# Reshaping a minibinder for a YbaB/EbfC family protein

Our starting design is a 65-residue minibinder that lays two helices against its target, a YbaB/EbfC family DNA-binding protein from Micromonosporaceae.

Target sequence: MAQRSDRDANWALRERFAQVHDQYNKLRSGMGEMQAKLHAYRATEKSRDGLIKVQVDARGRLVKVDLEPAALRSYSATGLAEEITRVAAQASEAAGAGVTAIMAEVMPADSGAMSFLRTNDMNDLLKRHDDIMDYRPETRDER

Starting design: NKDDKGSGFFLFFDIIQDIAHPLITFIKKYIKRIEKRNDDDDPPDPEEFRIAEFAVDFLRVILVP

Predicted complex (target, then binder):
Amino acid sequence: MAQRSDRDANWALRERFAQVHDQYNKLRSGMGEMQAKLHAYRATEKSRDGLIKVQVDARGRLVKVDLEPAALRSYSATGLAEEITRVAAQASEAAGAGVTAIMAEVMPADSGAMSFLRTNDMNDLLKRHDDIMDYRPETRDER
Amino acid sequence: NKDDKGSGFFLFFDIIQDIAHPLITFIKKYIKRIEKRNDDDDPPDPEEFRIAEFAVDFLRVILVP
């Protein structure tokens, strides 16, 4: 009786793990390419007059600022700083969209991981897990 | 935060590399031990089964639609 119940429980665990393992393997097989794309990712934006070019990485960190010589003649110091800041903000926004597109290549759209990435809300993951763990134990044991 | 998309994405990489991979490894070792076990062997540790079950369900929440 107890040994058969143990084998049934382990069989059920193996089946649930098979689903997890398949999804993990798909994610892992795409992870290296995804990380390489994110590491190499650059978003480039220019000011309207074309005199200022800004490049950021996937994290939105400033990688490069290119100024045409005319920018030093056309802008005050304050004006130049303000315009660089504005173009950098545009580049960071573009980077966010690009990163999201790269991540979507390897993860199911309706997975808990994608829900977390969209909302940045760990509580959604915890609630999904709590719902699984709050499943009636006597029903689980009887079946 | 909604404006800090970079941090959220890189936290996800940390979760996968530092949490999911060791849990997958643990569950695989647990299942391999159970599959090799004979009827004459000592029964599996119930505590270890509960840990494996929690780990599988945690990973299901994260990875499975």

The binder's first helix runs along a largely hydrophobic target surface, from Met103 and Met31 past Tyr24 and Phe17 to Asn10. The second returns beside target Leu13, Arg16 and Val20, and the chain ends near target Asp110.

All the structures and outcomes we will discuss are computed, and none has been measured. Each mutant is compared with the best design so far, which we call the template. Replacements are always in the binder, and the residues they contact belong to the target.

## Leucine in place of Phe49, isoleucine in place of Leu63

We begin in the second helix, where Phe49 rests on target Ala9, Asn10 and Leu13, and Leu63 on Tyr24. The mutant ranks lower, and the template stays. No reliable binding arrangement emerges, so we cannot tell whether the lost ring or the altered branching is responsible.

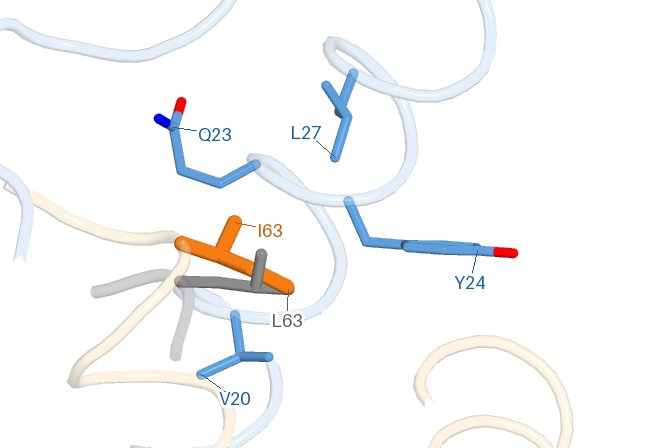
Isoleucine in place of Leu63, near target Val20, Gln23, Tyr24 and Leu27, with the old side chain gray, the new one orange and target residues blue. Each close-up shows one of several predicted models, with close polar atoms joined by dashes; some don't hold up in repeat predictions, and the text doesn't count them.

## Glutamine in place of Phe9, tyrosine in place of His21, tryptophan in place of Asp57

In the first helix, Phe9 touches target Val99 and His21 hydrogen-bonds to Tyr24. In the second, Asp57 forms a salt bridge with Arg16. The calculation disfavors this mutant and cannot place it with confidence. Polar glutamine may suit a greasy patch poorly, though any of the replacements could be responsible.

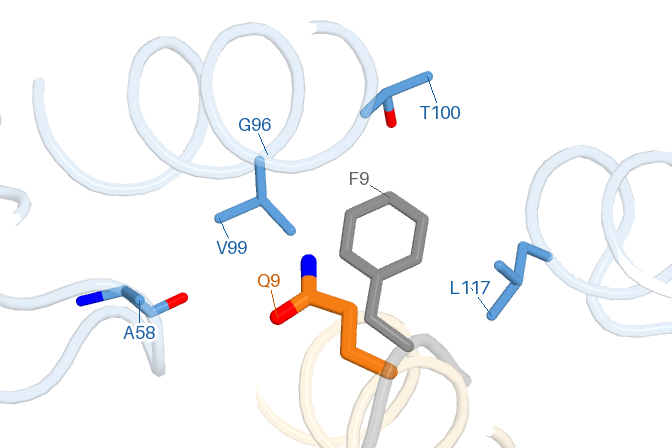
Glutamine in place of Phe9, near target Ala58, Val99 and Leu117.

## Lysine in place of Phe54, tyrosine in place of Arg60, phenylalanine in place of Val61

Along the second helix, Phe54 touches target His129, and Val61 meets Leu125, Arg128 and His129. Arg60 lies against Val20 and the similarly charged Arg16.

This mutant is expected to be a stronger binder and becomes the template. Tyr60 packs against target Arg16, Gln19 and Val20 and hydrogen-bonds to Gln19. Phe61 meets Gly112 and Phe116, with a backbone hydrogen bond to Gly112, while Lys54 only grazes Ile132. Relief of charge repulsion plausibly contributes, even though binder Glu53 loses its salt bridge to Arg16.

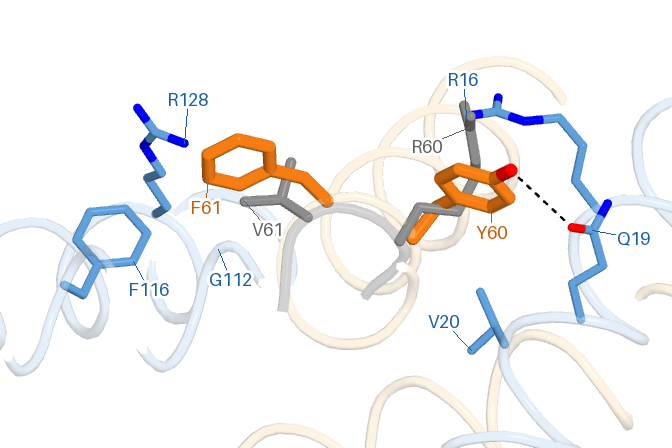
Phenylalanine in place of Val61 and tyrosine in place of Arg60, near target Arg16, Gln19, Gly112 and Phe116, with the old binder laid onto the new pose.

## Valine in place of Leu23, glutamate in place of Ile34

Both sit in the first helix, Leu23 brushing target His129, Ile132 and Met133, and Ile34 resting on Asn10. Together the replacements are expected to hurt. Val23 remains peripheral, and Glu34 finds no steady partner, so lost packing at Asn10 may be part of the cost.

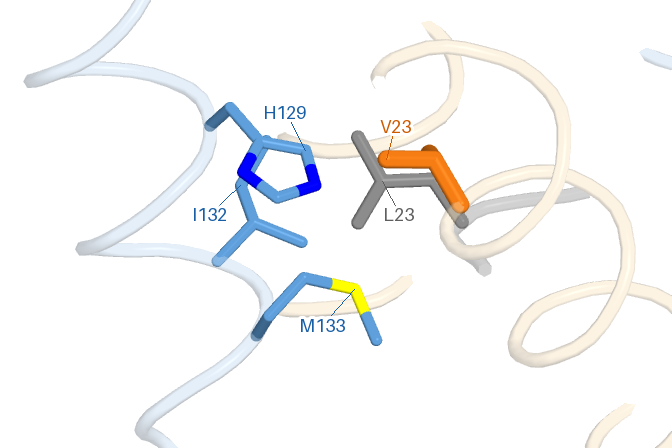
Valine in place of Leu23, near target His129, Ile132 and Met133.

## Glutamine in place of Leu63, phenylalanine in place of Pro65

At the chain's end, Leu63 leans on target Tyr24, and Pro65 on Pro108 and Asp110. The mutant ranks far lower, with no trustworthy model of the complex. Perhaps Tyr24 needs leucine's particular shape beside it, or the target loop accommodates a large ring poorly.

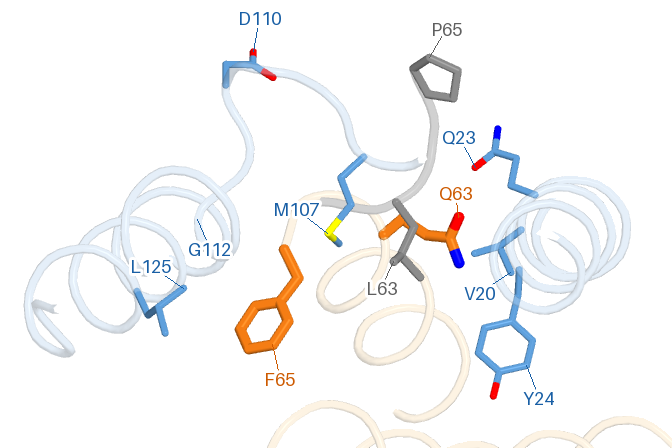
Glutamine in place of Leu63 and phenylalanine in place of Pro65, near target Tyr24, Met107 and Asp110.

## Leucine in place of Ile34

Ile34, the first-helix contact with target Asn10, now changes alone. We get a design expected to be a weaker binder. Leucine still reaches Asn10, but binder Tyr30 loses its hydrogen bond there, and binder Glu47 leaves Tyr135. The two side chains are isomers, which suggests that shape matters here.

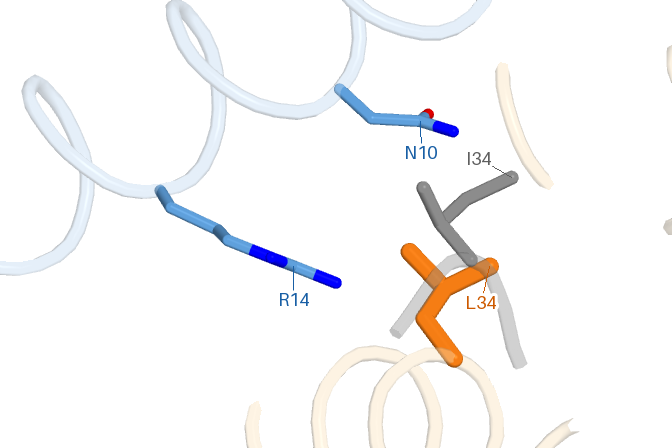
Leucine in place of Ile34, near target Asn10 and Arg14.

## Aspartate in place of Lys2, leucine in place of Gln17

Lys2, in the opening loop, has no steady partner. Gln17, in the first helix, skims target Tyr24, Leu27, Arg28 and Met31. The calculation favors this pair, giving us a new template.

Leu17 packs against those same residues, Asp2 touches His39, and binder Phe13 gains Met114. Leucine probably suits this largely nonpolar patch better than an amide does, though Asp2 may share the credit.

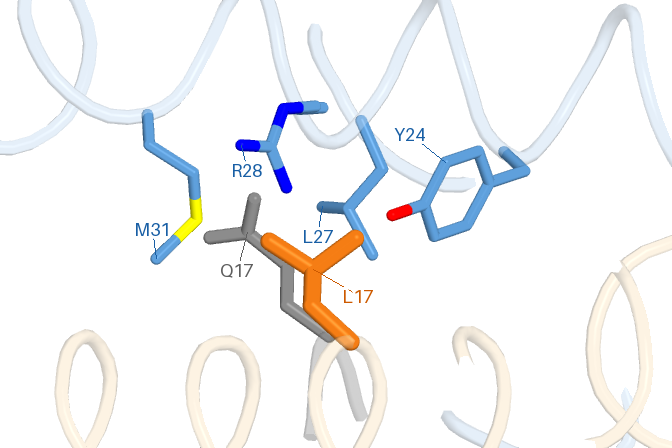
Leucine in place of Gln17, near target Tyr24, Leu27, Arg28 and Met31.

## Alanine in place of Leu17, isoleucine in place of Glu35, tyrosine in place of Phe58

Leu17 fills the patch we just saw, and first-helix Glu35 pairs with target Arg14. Second-helix Phe58 lies on Leu125, Arg128, His129 and Ile132. These replacements are expected to hurt badly, and the binder's position becomes uncertain. Lost bulk, a lost salt bridge and an added hydroxyl are all possible causes.

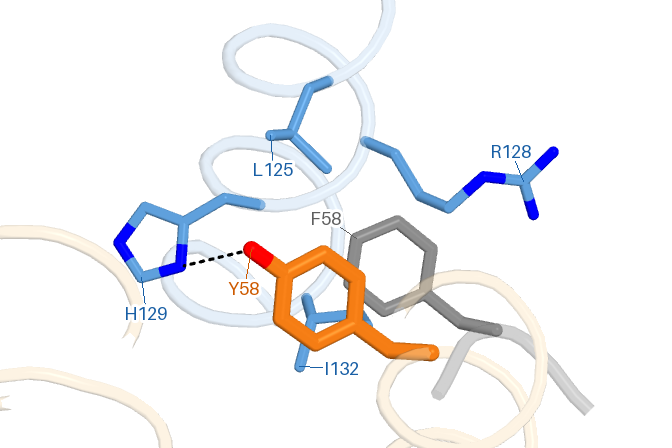
Tyrosine in place of Phe58, near target Leu125, Arg128, His129 and Ile132.

## Glutamine in place of Leu23, glutamate in place of Phe61

Leu23 now rests on target Ile132 and Met133, while Phe61 touches Gly112 and Phe116. The ranking is essentially unchanged, so we keep the template. Gln23 hydrogen-bonds to His129, and Glu61 forms a salt bridge with Arg128 while retaining the backbone bond to Gly112. New polar contacts may simply offset lost packing.

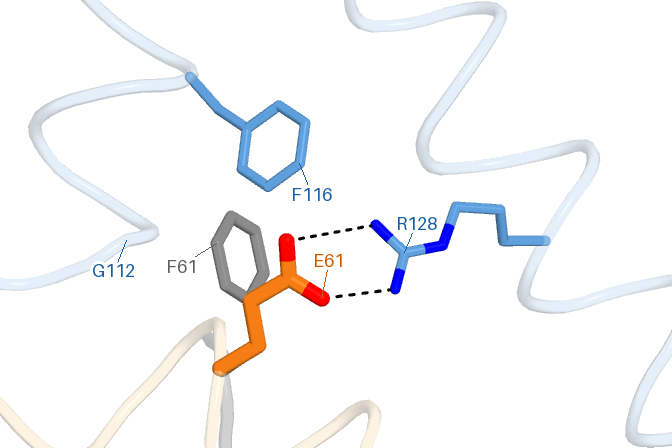
Glutamate in place of Phe61, near target Gly112, Phe116 and Arg128.

## Arginine in place of Phe26, tyrosine in place of Phe49, methionine in place of Phe61

First-helix Phe26 touches target Pro137, Phe49 covers Ala9 and Leu13, and Phe61 meets Gly112 and Phe116. The calculation has no real preference, and the template stands. Arg26 hydrogen-bonds to the backbone of Tyr135, Tyr49 keeps the old partners, and Met61 packs against Phe116 and Arg128. The backbone bond to Gly112 survives, perhaps explaining the tolerance at 61.

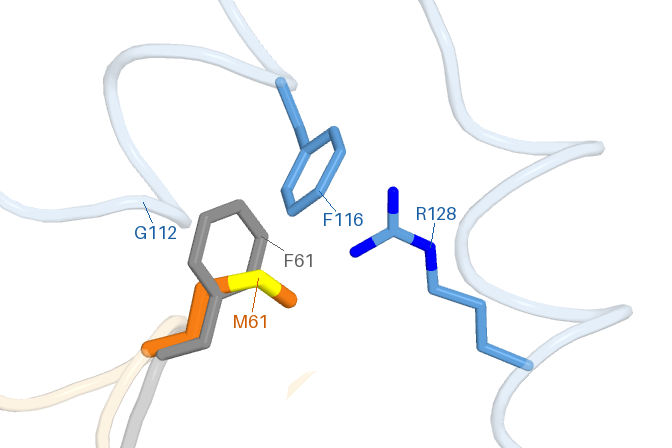
Methionine in place of Phe61, near target Gly112, Phe116 and Arg128.

## Leucine in place of Phe12, leucine in place of Ile27, methionine in place of Glu35

Along the first helix, Phe12 contacts target Ala113, Leu117 and Met122, Ile27 touches Phe17, and Glu35 pairs with Arg14. This mutant ranks lower. Leu27 keeps Phe17, but Leu12 no longer reaches Ala113, and Met35 merely lies against Arg14. The missing ring or salt bridge could account for the drop.

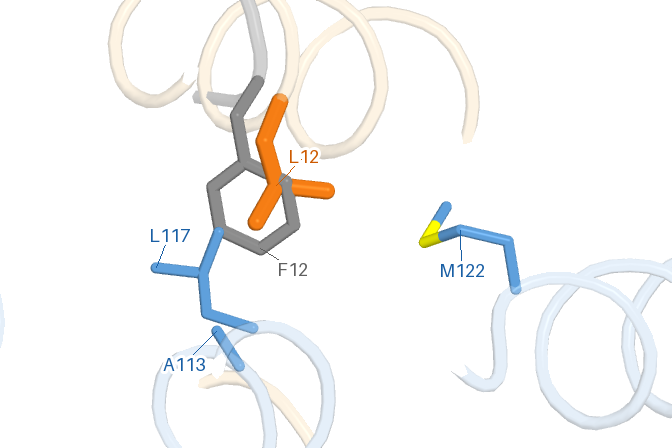
Leucine in place of Phe12, near target Ala113, Leu117 and Met122.

## Isoleucine in place of Phe49, tyrosine in place of Phe61

We return to Phe49, on target Ala9 and Leu13, and Phe61, on Gly112 and Phe116. The mutant comes out about level with the template, which we retain. Tyr61 reproduces the old contacts, while Ile49 has no lasting partner, suggesting that the ring at 49 is dispensable here.

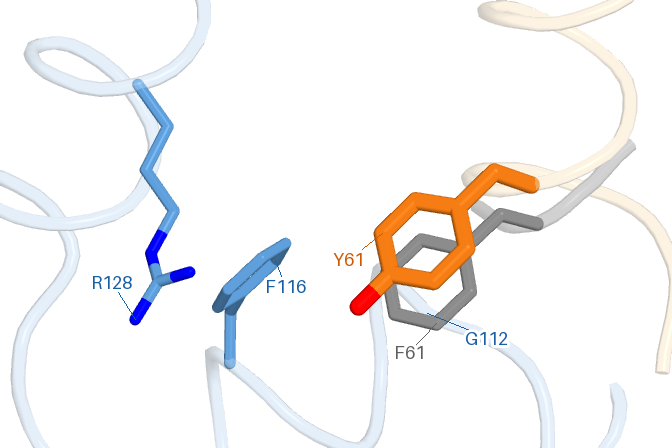
Tyrosine in place of Phe61, near target Gly112, Phe116 and Arg128.

## Methionine in place of Phe10, leucine in place of Asp57

First-helix Phe10 sits on target Met31 and Gln35, and Asp57 has its salt bridge with Arg16. The replacements are expected to help, and both enter the template.

Met10 extends the contact to Met34 and Leu38, perhaps because a flexible chain follows the surface better than a ring. Leu57 packs against Arg16, whose side chain offers a nonpolar stretch as well as a charge. We cannot separate their contributions.

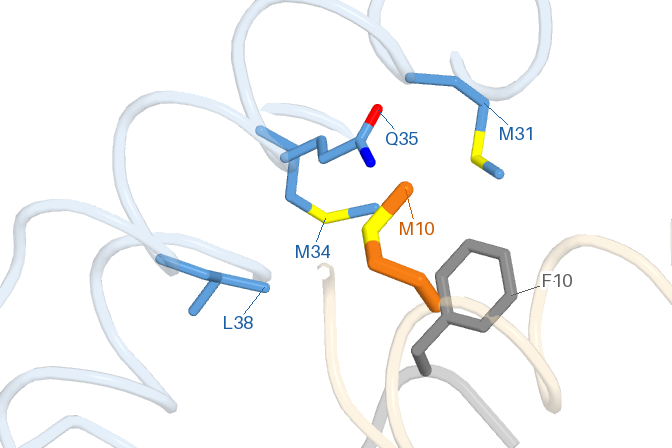
Methionine in place of Phe10, near target Met31, Met34, Gln35 and Leu38.

## Serine in place of Gly8, histidine in place of Phe12

Early in the first helix, Gly8 grazes target Arg59, and Phe12 lies against Ala113, Phe116 and Leu117. The calculation strongly disfavors this mutant. Ser8 has no steady contact, and His12 keeps only Leu117. The binder shifts, losing the backbone bond from its Phe61 to Gly112. A smaller, more polar ring may anchor this patch poorly, although serine could also contribute.

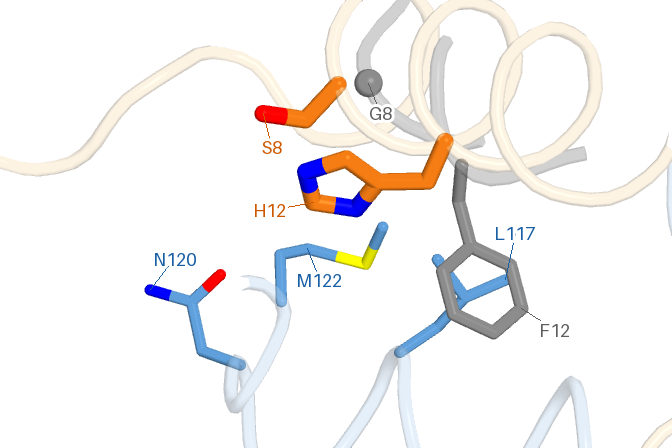
Histidine in place of Phe12 and serine in place of Gly8, near target Leu117, Asn120 and Met122, with the old binder laid onto the new pose.

## Tyrosine in place of Ile16, tyrosine in place of Glu53

First-helix Ile16 lightly touches target Leu27 and Ala113, and second-helix Glu53 just reaches Leu13. This mutant is expected to be a much weaker binder, and no dependable complex is found. Such slight original contacts do not explain the size of the loss.

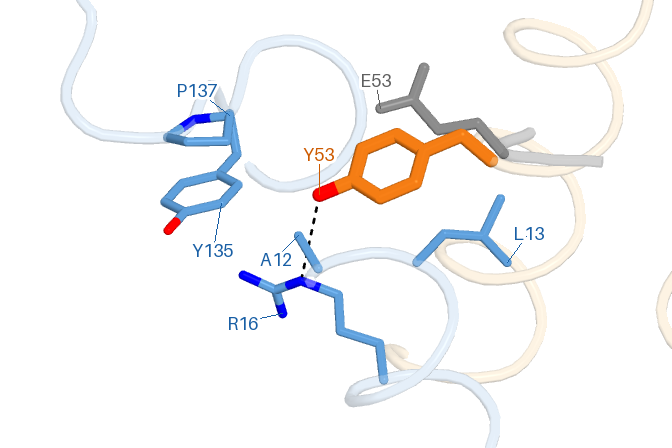
Tyrosine in place of Glu53, near target Ala12, Leu13 and Arg16.

## Asparagine in place of Pro65

The binder's terminal proline rests on Pro108 and Asp110 in a target loop. With asparagine, the design ranks higher and becomes the template. Asn65 hydrogen-bonds to Asp110, and binder Val64 moves from Val20 to Gln23. An amide can donate a hydrogen bond where proline cannot, which probably suits this acidic neighbor.

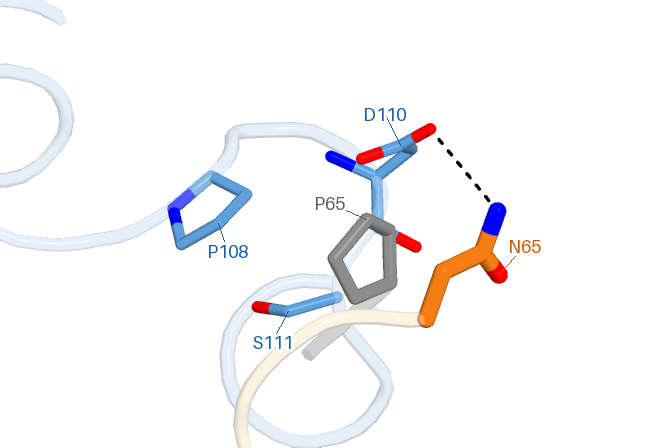
Asparagine in place of Pro65, near target Pro108, Asp110 and Ser111.

## Tryptophan in place of Phe12, valine in place of Tyr60

Phe12 occupies the patch at target Ala113, Phe116 and Leu117. Tyr60 covers Arg16, Gln19 and Val20 and hydrogen-bonds to Gln19. The ranking falls sharply, and the model cannot settle the binder on the target. Tryptophan may be too bulky, and valine has neither tyrosine's reach nor its hydroxyl.

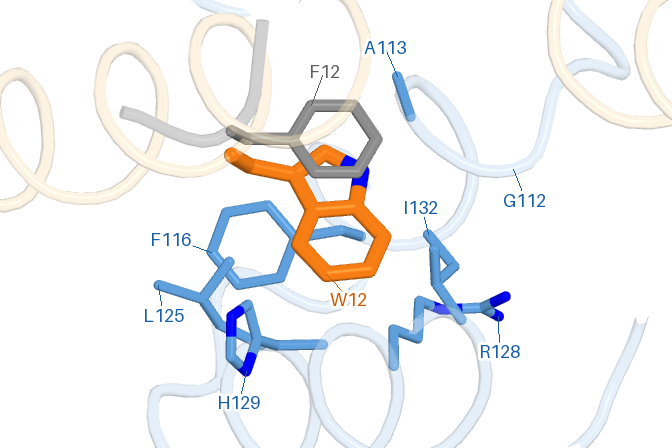
Tryptophan in place of Phe12, near target Gly112, Ala113, Phe116 and Leu125.

## Proline in place of Phe9, valine in place of Ile16, isoleucine in place of Glu53

Phe9 packs against target Val99 and Met103, while Ile16 brushes Leu27 and Glu53 brushes Leu13. The mutant is heavily disfavored and has no convincing placement. Proline removes an aromatic contact and can distort a helix, but the other replacements may matter too.

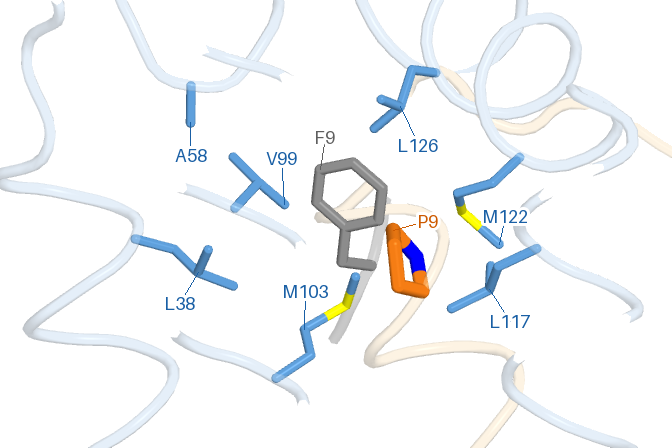
Proline in place of Phe9, near target Val99, Met103 and Leu117, with the mutant laid onto the earlier design's pose.

## The resulting design

The best design is the template that gained Asn65. It also carries Asp2, Met10, Leu17, Lys54, Leu57, Tyr60 and Phe61. It ranks far higher than the start, and its interface is predicted with confidence.

Final sequence: NDDDKGSGFMLFFDIILDIAHPLITFIKKYIKRIEKRNDDDDPPDPEEFRIAEKAVLFLYFILVN

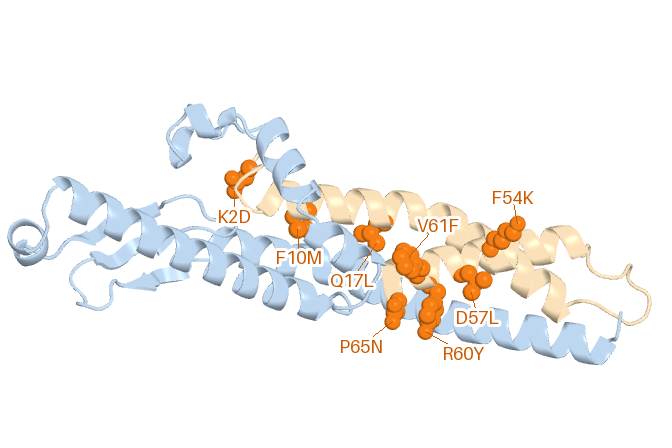
The whole final complex, with the target pale blue, the binder pale orange and side chains that differ from the start as orange spheres.

## What this target wants from a binder

The predictions favor a hydrophobic face along the first helix. Binder Phe9, Met10, Phe12 and Phe13 cover the surface around target Met31, Met34, Met103 and Leu117. Binder Leu17 meets target Tyr24 and Leu27, and binder Ile24, Ile27 and Ile31 gather around target Phe17. At binder position 34, isoleucine is preferred to leucine.

On the second helix, they favor uncharged Leu57 and Tyr60 against target Arg16, with Leu63 beside target Tyr24. Binder positions 61 and 62 hold target Gly112 and Ala113 through backbone hydrogen bonds, and the side chain at 61 appears free to vary. At 65, a small hydrogen-bond donor, asparagine, suits target Asp110.

The predictions argue against a positive charge at 60, and for caution in replacing binder Phe9, Phe12, Ile16, Glu35, Glu53 or Leu63. Every mutant altering one of those six ranks lower, although each carries other replacements too, so the individual preferences remain inferences.